Side-chain swaps in a nanobody designed against a shufflon-specific DNA recombinase

The target is the shufflon-specific DNA recombinase from the Agrobacterium tumefaciens complex, possibly a single domain of it.

Target sequence: MLRRHELAYRTMIGLSQQDIASFRDKRLQSVAPSTTVRELASLSHVVEVAIRDWGLPLAKNVAKMVRRPVIREEPSSCTR

Starting nanobody, numbered sequentially along the chain: QVQLVESGGGLVQPRGSLRLSCAASGFTDMILLMSWYRQAPGKEREMVSTILIPLNITNYSDSVKGRFTISRDNAKNTVYLHMNSLKPEDTAVYYCNAMSEGESPWGQGTQVTVSS

In silico complex, binder last:
Amino acid sequence: MLRRHELAYRTMIGLSQQDIASFRDKRLQSVAPSTTVRELASLSHVVEVAIRDWGLPLAKNVAKMVRRPVIREEPSSCTR
Amino acid sequence: QVQLVESGGGLVQPRGSLRLSCAASGFTDMILLMSWYRQAPGKEREMVSTILIPLNITNYSDSVKGRFTISRDNAKNTVYLHMNSLKPEDTAVYYCNAMSEGESPWGQGTQVTVSS
Repeated sequence: MLRRHELAYRTMIGLSQQDIASFRDKRLQSVAPSTTVRELASLSHVVEVAIRDWGLPLAKNVAKMVRRPVIREEPSSCTR
Repeated sequence: QVQLVESGGGLVQPRGSLRLSCAASGFTDMILLMSWYRQAPGKEREMVSTILIPLNITNYSDSVKGRFTISRDNAKNTVYLHMNSLKPEDTAVYYCNAMSEGESPWGQGTQVTVSS
């Protein structure tokens, strides 16, 4: 039997690296890698606030532990 | 122009219930987090509940766990705070906050008063 859906409404105590990686992979289907990197940075900040300020009992900020997608820079169009 | 509009506050008896709404508009980036905070007279603003929008992952302060539920409408940029078993100490102005990459605005607040 496959695992039940975990992402309907789950508590932040259960937040895992896998949750963050799944978010990254889903976003890459819709946005550029550079956008996903910025979103992951913002999400990492949110998790940090939760740990520090709201007392979330996570030992580490799991959003910081997820591998970022590779950003392919387009050739510069700026001639300035 | 980004805006958050809270609604649903009011006067309620102890052990009563209310549902607050926060409607977000004008965001050009994905909203990552929507939160409810409250501020009682003479106190600092405190977190009540939050939801990580892309993940549907929630968190609650200890003072409201089991009594309040945050939810969202997937078809709208709207979150709700379902408040049950209300106590006089829940009396406060409730504020909505939304965080996107570039914006983290607050609403103007909605008053919740639980009669003593």

All structures here are computer models, and every effect on binding is predicted from them rather than measured.

The first variant combines L33Y in CDR1 with N56T in CDR2, and its complex with the target is predicted to form less readily. In the parent, which is always the best design so far, L33 rests against the target's V46, while N56 lies on the target's Y9 and makes a backbone hydrogen bond with its R10. The variant cannot be placed reliably on the target, so its own contacts are unknown. Tyrosine may be too bulky beside V46, or the branched threonine may strain the backbone pairing. The parent is retained.

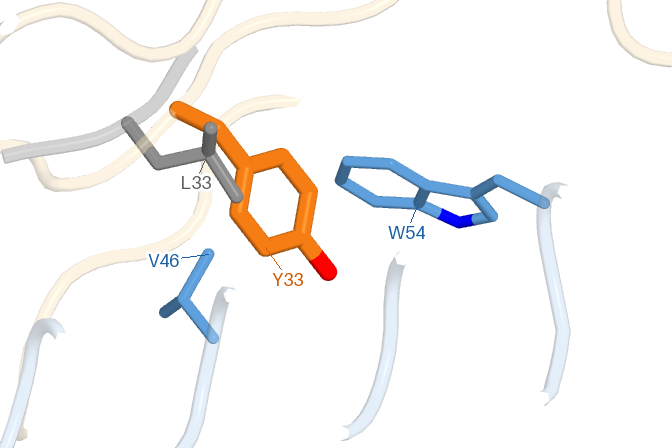
L33Y beside the target's V46 and W54, with the old side chain in gray, the new one in orange and the target's residues in blue. Only one of the repeated predictions is pictured each time, with dashes for its possible hydrogen bonds; a bond that most other predictions lack is treated as absent in the text.

Following L33M and L52G, predicted affinity decreases sharply from that of the parent. Both leucines meet a hydrophobic stretch of target helix, L33 at V46 and the CDR2 residue L52 at L43 and V46. Methionine is still nonpolar, but glycine has no side chain with which to cover that surface. Lost packing is a plausible cause, although the model finds no dependable binding position and neither swap can be singled out. Both are discarded.

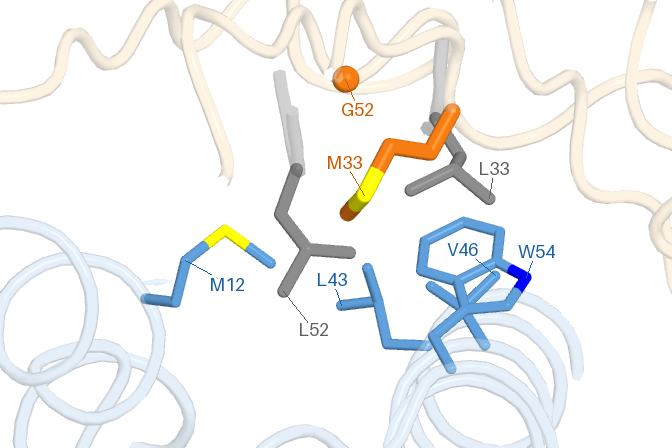
L33M and L52G with the target's M12, L43, V46 and W54.

For the L52I variant, computed affinity stays about level. Where leucine touches the target's L43 and V46, isoleucine keeps V46 and exchanges L43 for M12. The two side chains are isomers, and the result suggests that this site accepts nonpolar bulk of that size in either shape. With nothing gained, the parent keeps L52.

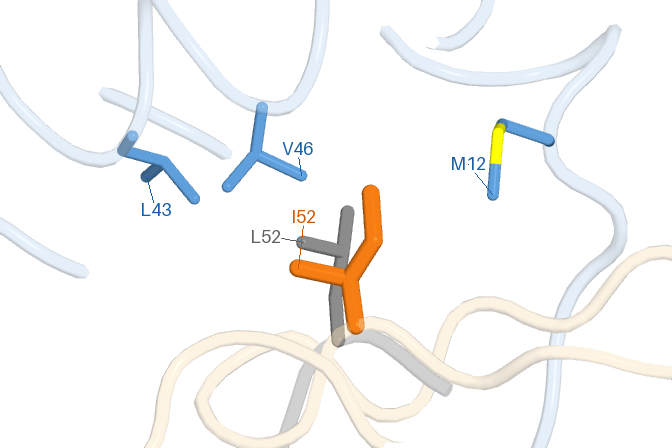
L52I among the target's M12, L43 and V46.

The next swap is M30K in CDR1, and the prediction is weaker binding. The parent's methionine lies against the target's F23, R27 and E39. Lysine is similarly long and could in principle pair with E39, but it would also bring a positive charge close to R27 and to the ring of F23. That mismatch may be the cost, though the variant gives no trustworthy complex in which to check. M30 stays.

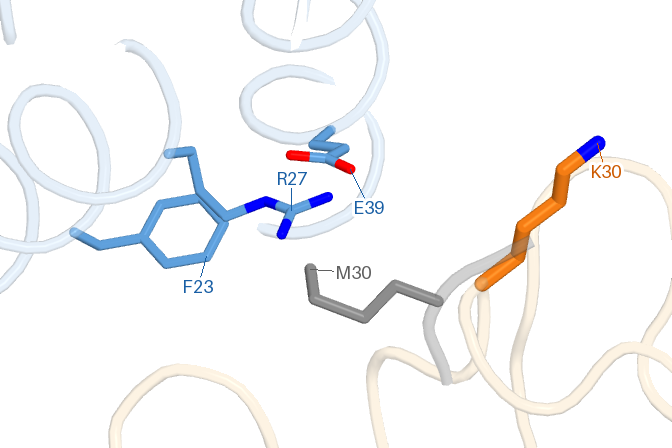
M30K, laid onto the parent's pose, with the target's F23, R27 and E39.

M30A is predicted to be strongly detrimental to binding, and again the binding position is uncertain. Alanine carries no charge, but it is too short to span the target's F23, R27 and E39 as methionine does. Taken with the lysine result, this suggests that the site needs both reach and nonpolar character. The swap is dropped.

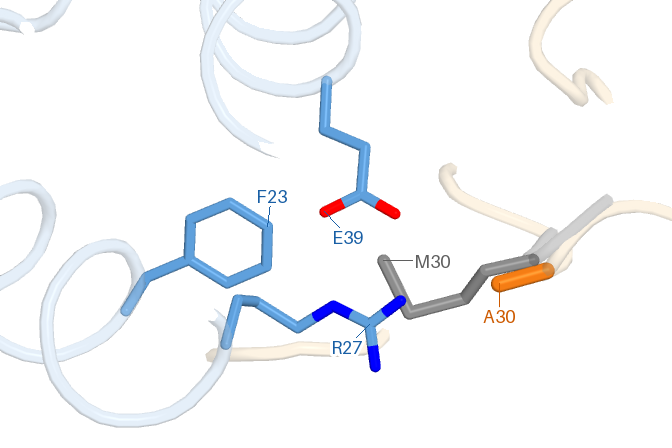
M30A, superimposed on the parent's pose, with the target's F23, R27 and E39.

The variant carrying L32S in CDR1 and N56G in CDR2 shows essentially unchanged predicted binding. L32 leans on the target's S42, whereas the new serine hydrogen-bonds to S42, including its backbone, and also touches V46. G56 gives up the asparagine's contacts with the target's Y9 and R10.

The whole nanobody also shifts. Its M30 backbone now bonds to the target's S42, its T50 bonds to T11 and its M47 meets L7, while M47 and T50 leave the target's W54 and I57 leaves R10. Gains and losses appear to cancel, and the parent is unchanged.

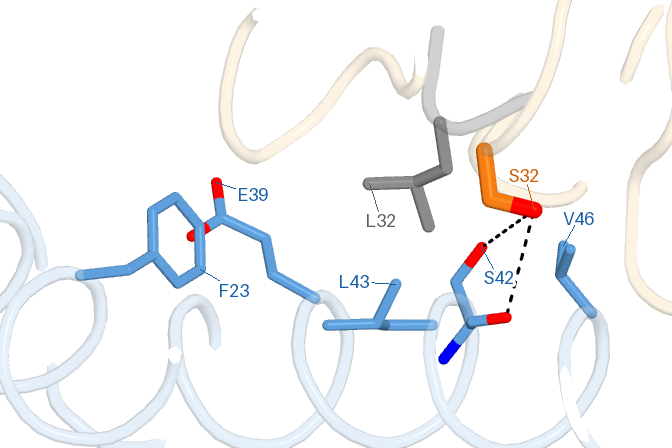
L32S with the target's F23, E39, S42, L43 and V46.

Upon L55F in CDR2, the complex is predicted to form more readily. Leucine reaches only the target's F23, but phenylalanine settles among L15, D19, I20, F23 and L43. These residues offer a largely hydrophobic pocket, which the broad aromatic ring probably fills more completely. The gain comes despite the loss of a backbone hydrogen bond between the binder's T58 and the target's M12. This variant becomes the parent.

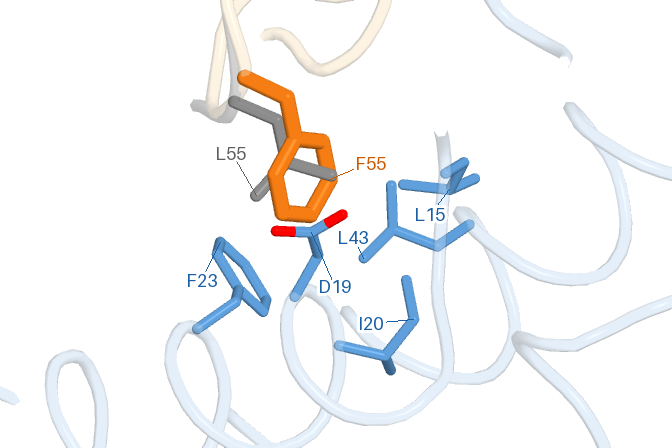
L55F among the target's L15, D19, I20, F23 and L43.

After F55P, computed affinity decreases greatly, and no reliable arrangement of the two proteins emerges. Proline's compact ring is unlikely to cover the pocket that phenylalanine occupies between the target's L15, I20, F23 and L43. It also follows the binder's P54, and consecutive prolines could force the loop into a different shape. F55 is kept.

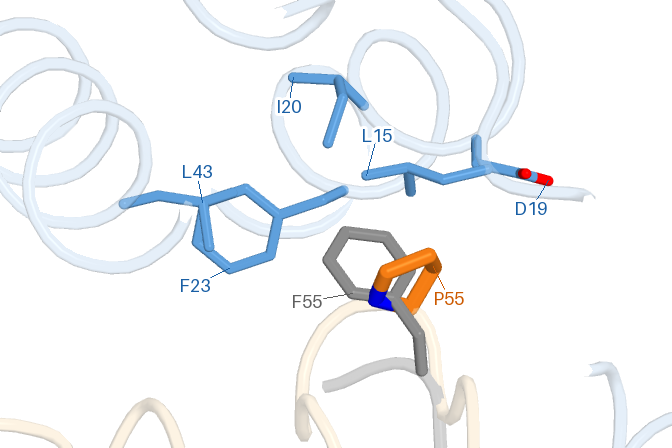
F55P with the target's L15, D19, I20, F23 and L43.

For the L32M variant, predicted affinity rises. In the current parent, L32 touches the target's S42 and L43, and methionine preserves both contacts while extending to E39. Its longer, unbranched chain seems to follow the face of this helix more closely. Since serine was tolerated here in a shifted complex, the methionine looks helpful without being indispensable. L32M joins L55F in the new parent.

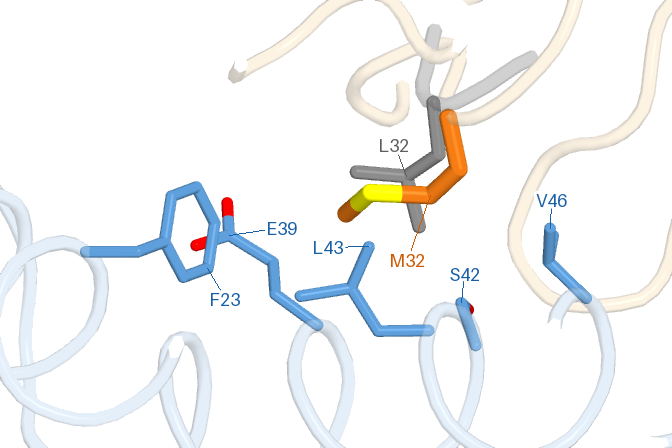
L32M beside the target's F23, E39, S42, L43 and V46.

D29N and S35H, both in CDR1, come next, and the forecast is weaker binding. Position 29 makes no lasting contact with the target in either model, while histidine at 35 presses against the target's W54, which serine only grazes. The contacts do not explain the decline. The ring may crowd its neighbours, or removing a negative charge may matter near the target's arginines. Neither swap is carried forward.

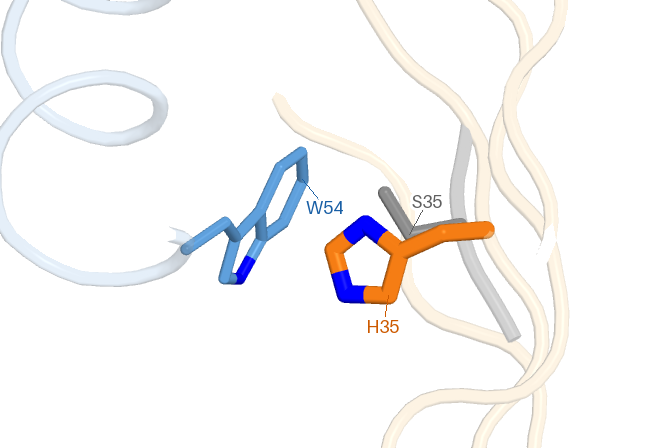
S35H next to the target's W54.

T58I in CDR2 and E101Y in CDR3 are together predicted to be beneficial for binding. Isoleucine keeps the threonine's backbone hydrogen bond with the target's R10, as befits another beta-branched residue suited to an extended chain, and the binder's N59 gains a hydrogen bond to the backbone of the target's M12. At position 101, tyrosine gives up the glutamate's salt bridge to the target's R38 but still lies against that arginine and also reaches A41.

An aromatic ring can pack well on arginine, and exposed salt bridges often contribute little, so the exchange may be favorable. The credit cannot be divided between the swaps, and both enter the parent.

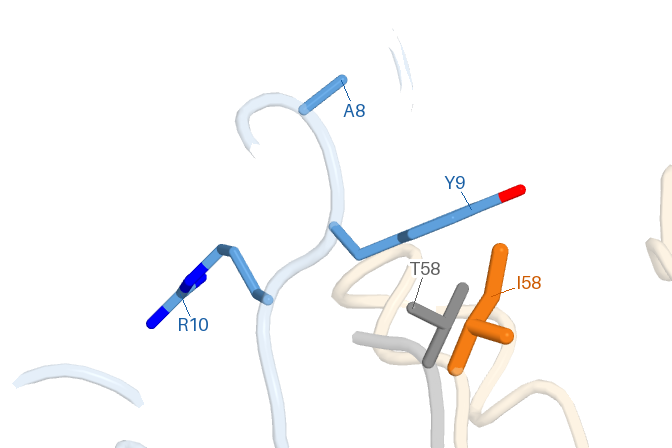
T58I alongside the target's A8, Y9 and R10.

The variant with M30K and F55V shows greatly reduced predicted binding and has no well-defined placement on the target. In the parent, M30 touches the target's F23 and R27, and F55 fills the pocket that F23 also lines. Lysine was already unfavorable by itself in an earlier parent, and valine probably leaves much of the pocket empty, so the pair may weaken the hold on F23 at both positions. The parent stands.

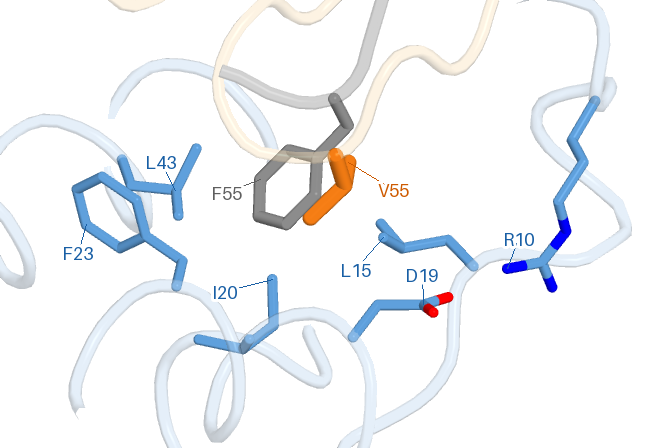
F55V with the target's R10, L15, D19, I20, F23 and L43.

Upon L52G alone, the modelled complex forms less readily. Leucine now sits against the target's M12 and L43, whereas glycine keeps no persistent contact, and the hydrogen bond from the binder's N59 to the M12 backbone also disappears. Because isoleucine was tolerated, the likely requirement is a hydrophobic side chain that fills this space and perhaps steadies CDR2. L52 remains.

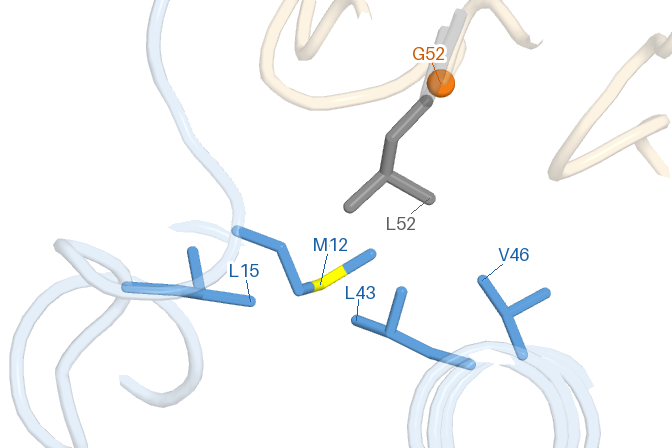
L52G with the target's M12, L15, L43 and V46.

Following N56D in CDR2 and E103R in CDR3, predicted affinity is roughly maintained. By this stage N56 has no regular partner on the target, and aspartate merely brushes the target's A8. Position 103 stays clear of the target with either charge. The bond between the binder's N59 and the target's M12 is lost without evident cost, which suggests it is not essential. These peripheral swaps are not adopted.

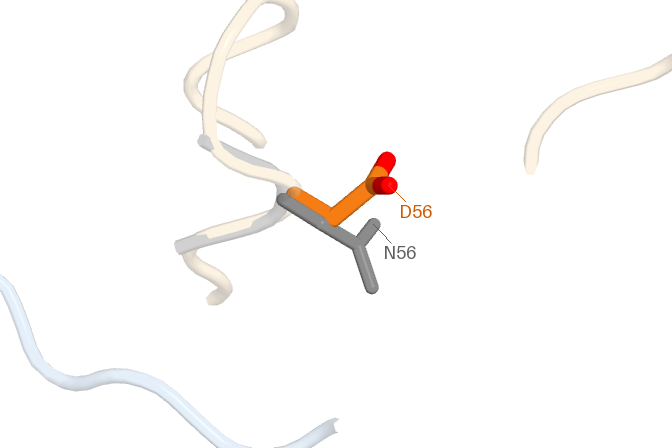
N56D, with no target residue near enough to be drawn.

For the variant combining M30N and M32H, computed affinity falls steeply. The parent's M30 contacts the target's F23 and R27, and its M32 now contacts F23, E39 and S42. Asparagine makes no sustained contact, while histidine touches E39 and L43, so neither new residue engages F23. Replacing flexible, nonpolar chains with polar ones probably uncovers part of that ring. This agrees with the earlier losses at position 30, though the share due to histidine is unknown. Both methionines are retained.

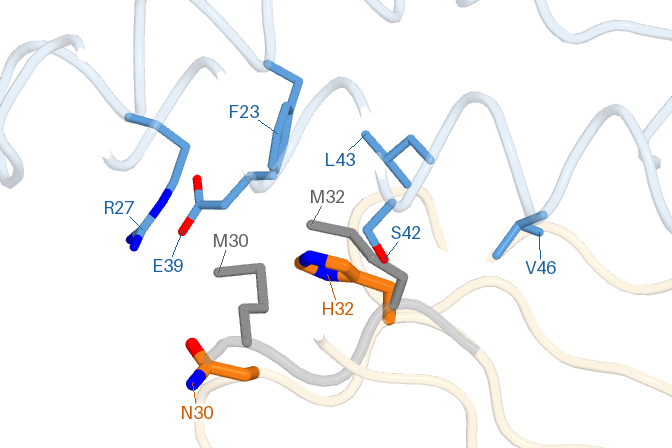
M30N and M32H with the target's F23, R27, E39, S42, L43 and V46.

With L33F in CDR1 and T50W in CDR2, the predicted verdict is poorer binding. Phenylalanine touches the target's V46 and W54, just as leucine does in this parent. Tryptophan abandons the threonine's contact with W54 and meets the target's M12 and L56 instead. Elsewhere, the binder's N59 loses its bond to M12 and its M99 leaves the target's H45. The two large rings may act as a wedge that loosens neighbouring contacts, and the pair is set aside.

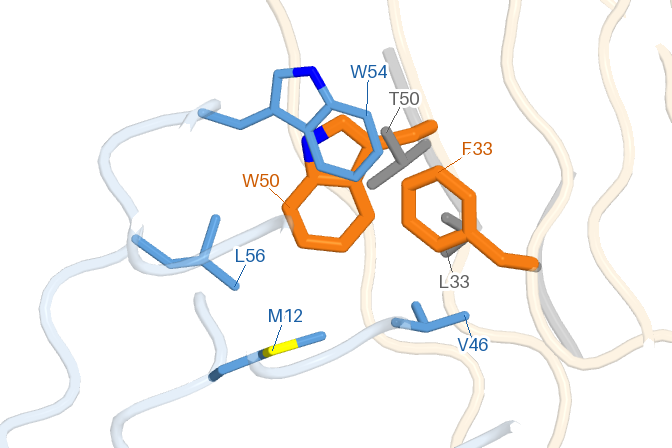
L33F and T50W with the target's M12, V46, W54 and L56.

The best design overall carries L32M, L55F, T58I and E101Y. It is predicted to bind far better than the starting nanobody, although its modelled interface is only moderately certain.

Final sequence: QVQLVESGGGLVQPRGSLRLSCAASGFTDMIMLMSWYRQAPGKEREMVSTILIPFNIINYSDSVKGRFTISRDNAKNTVYLHMNSLKPEDTAVYYCNAMSYGESPWGQGTQVTVSS

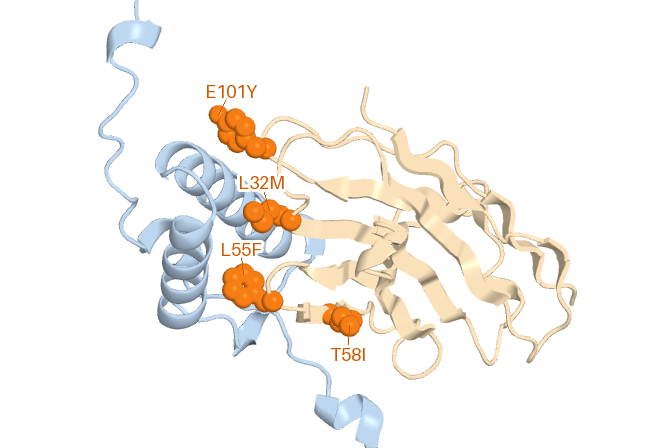
The whole final complex, with the target in pale blue, the binder in pale orange and the side chains that differ from the start as orange spheres.

For this target, the predictions favor close hydrophobic packing around its F23, L43 and V46. The clearest preferences in the binder are an aromatic ring at 55, filling the pocket by the target's L15, I20, F23 and L43, and a long nonpolar chain at 30, lying against F23 and R27. Methionine is favored over leucine at 32, and an aliphatic residue such as leucine or isoleucine suits 52. Isoleucine at 58, which preserves the backbone bond to the target's R10, and tyrosine at 101, against its R38 and A41, are supported as a pair. In the final model, the binder's L33, Y37, M47 and T50 surround the target's W54, I57 covers the loop around T11, M99 meets H45 and V46, and D29 forms a salt bridge with R38.

The predictions argue against short or charged residues at binder position 30, glycine at 52 and proline at 55. They also disfavor added bulk at 33, 35 and 50, near the target's W54, and valine at 55, although these were only tried alongside other swaps. Changing charges at the peripheral positions 56 and 103 brings no predicted benefit.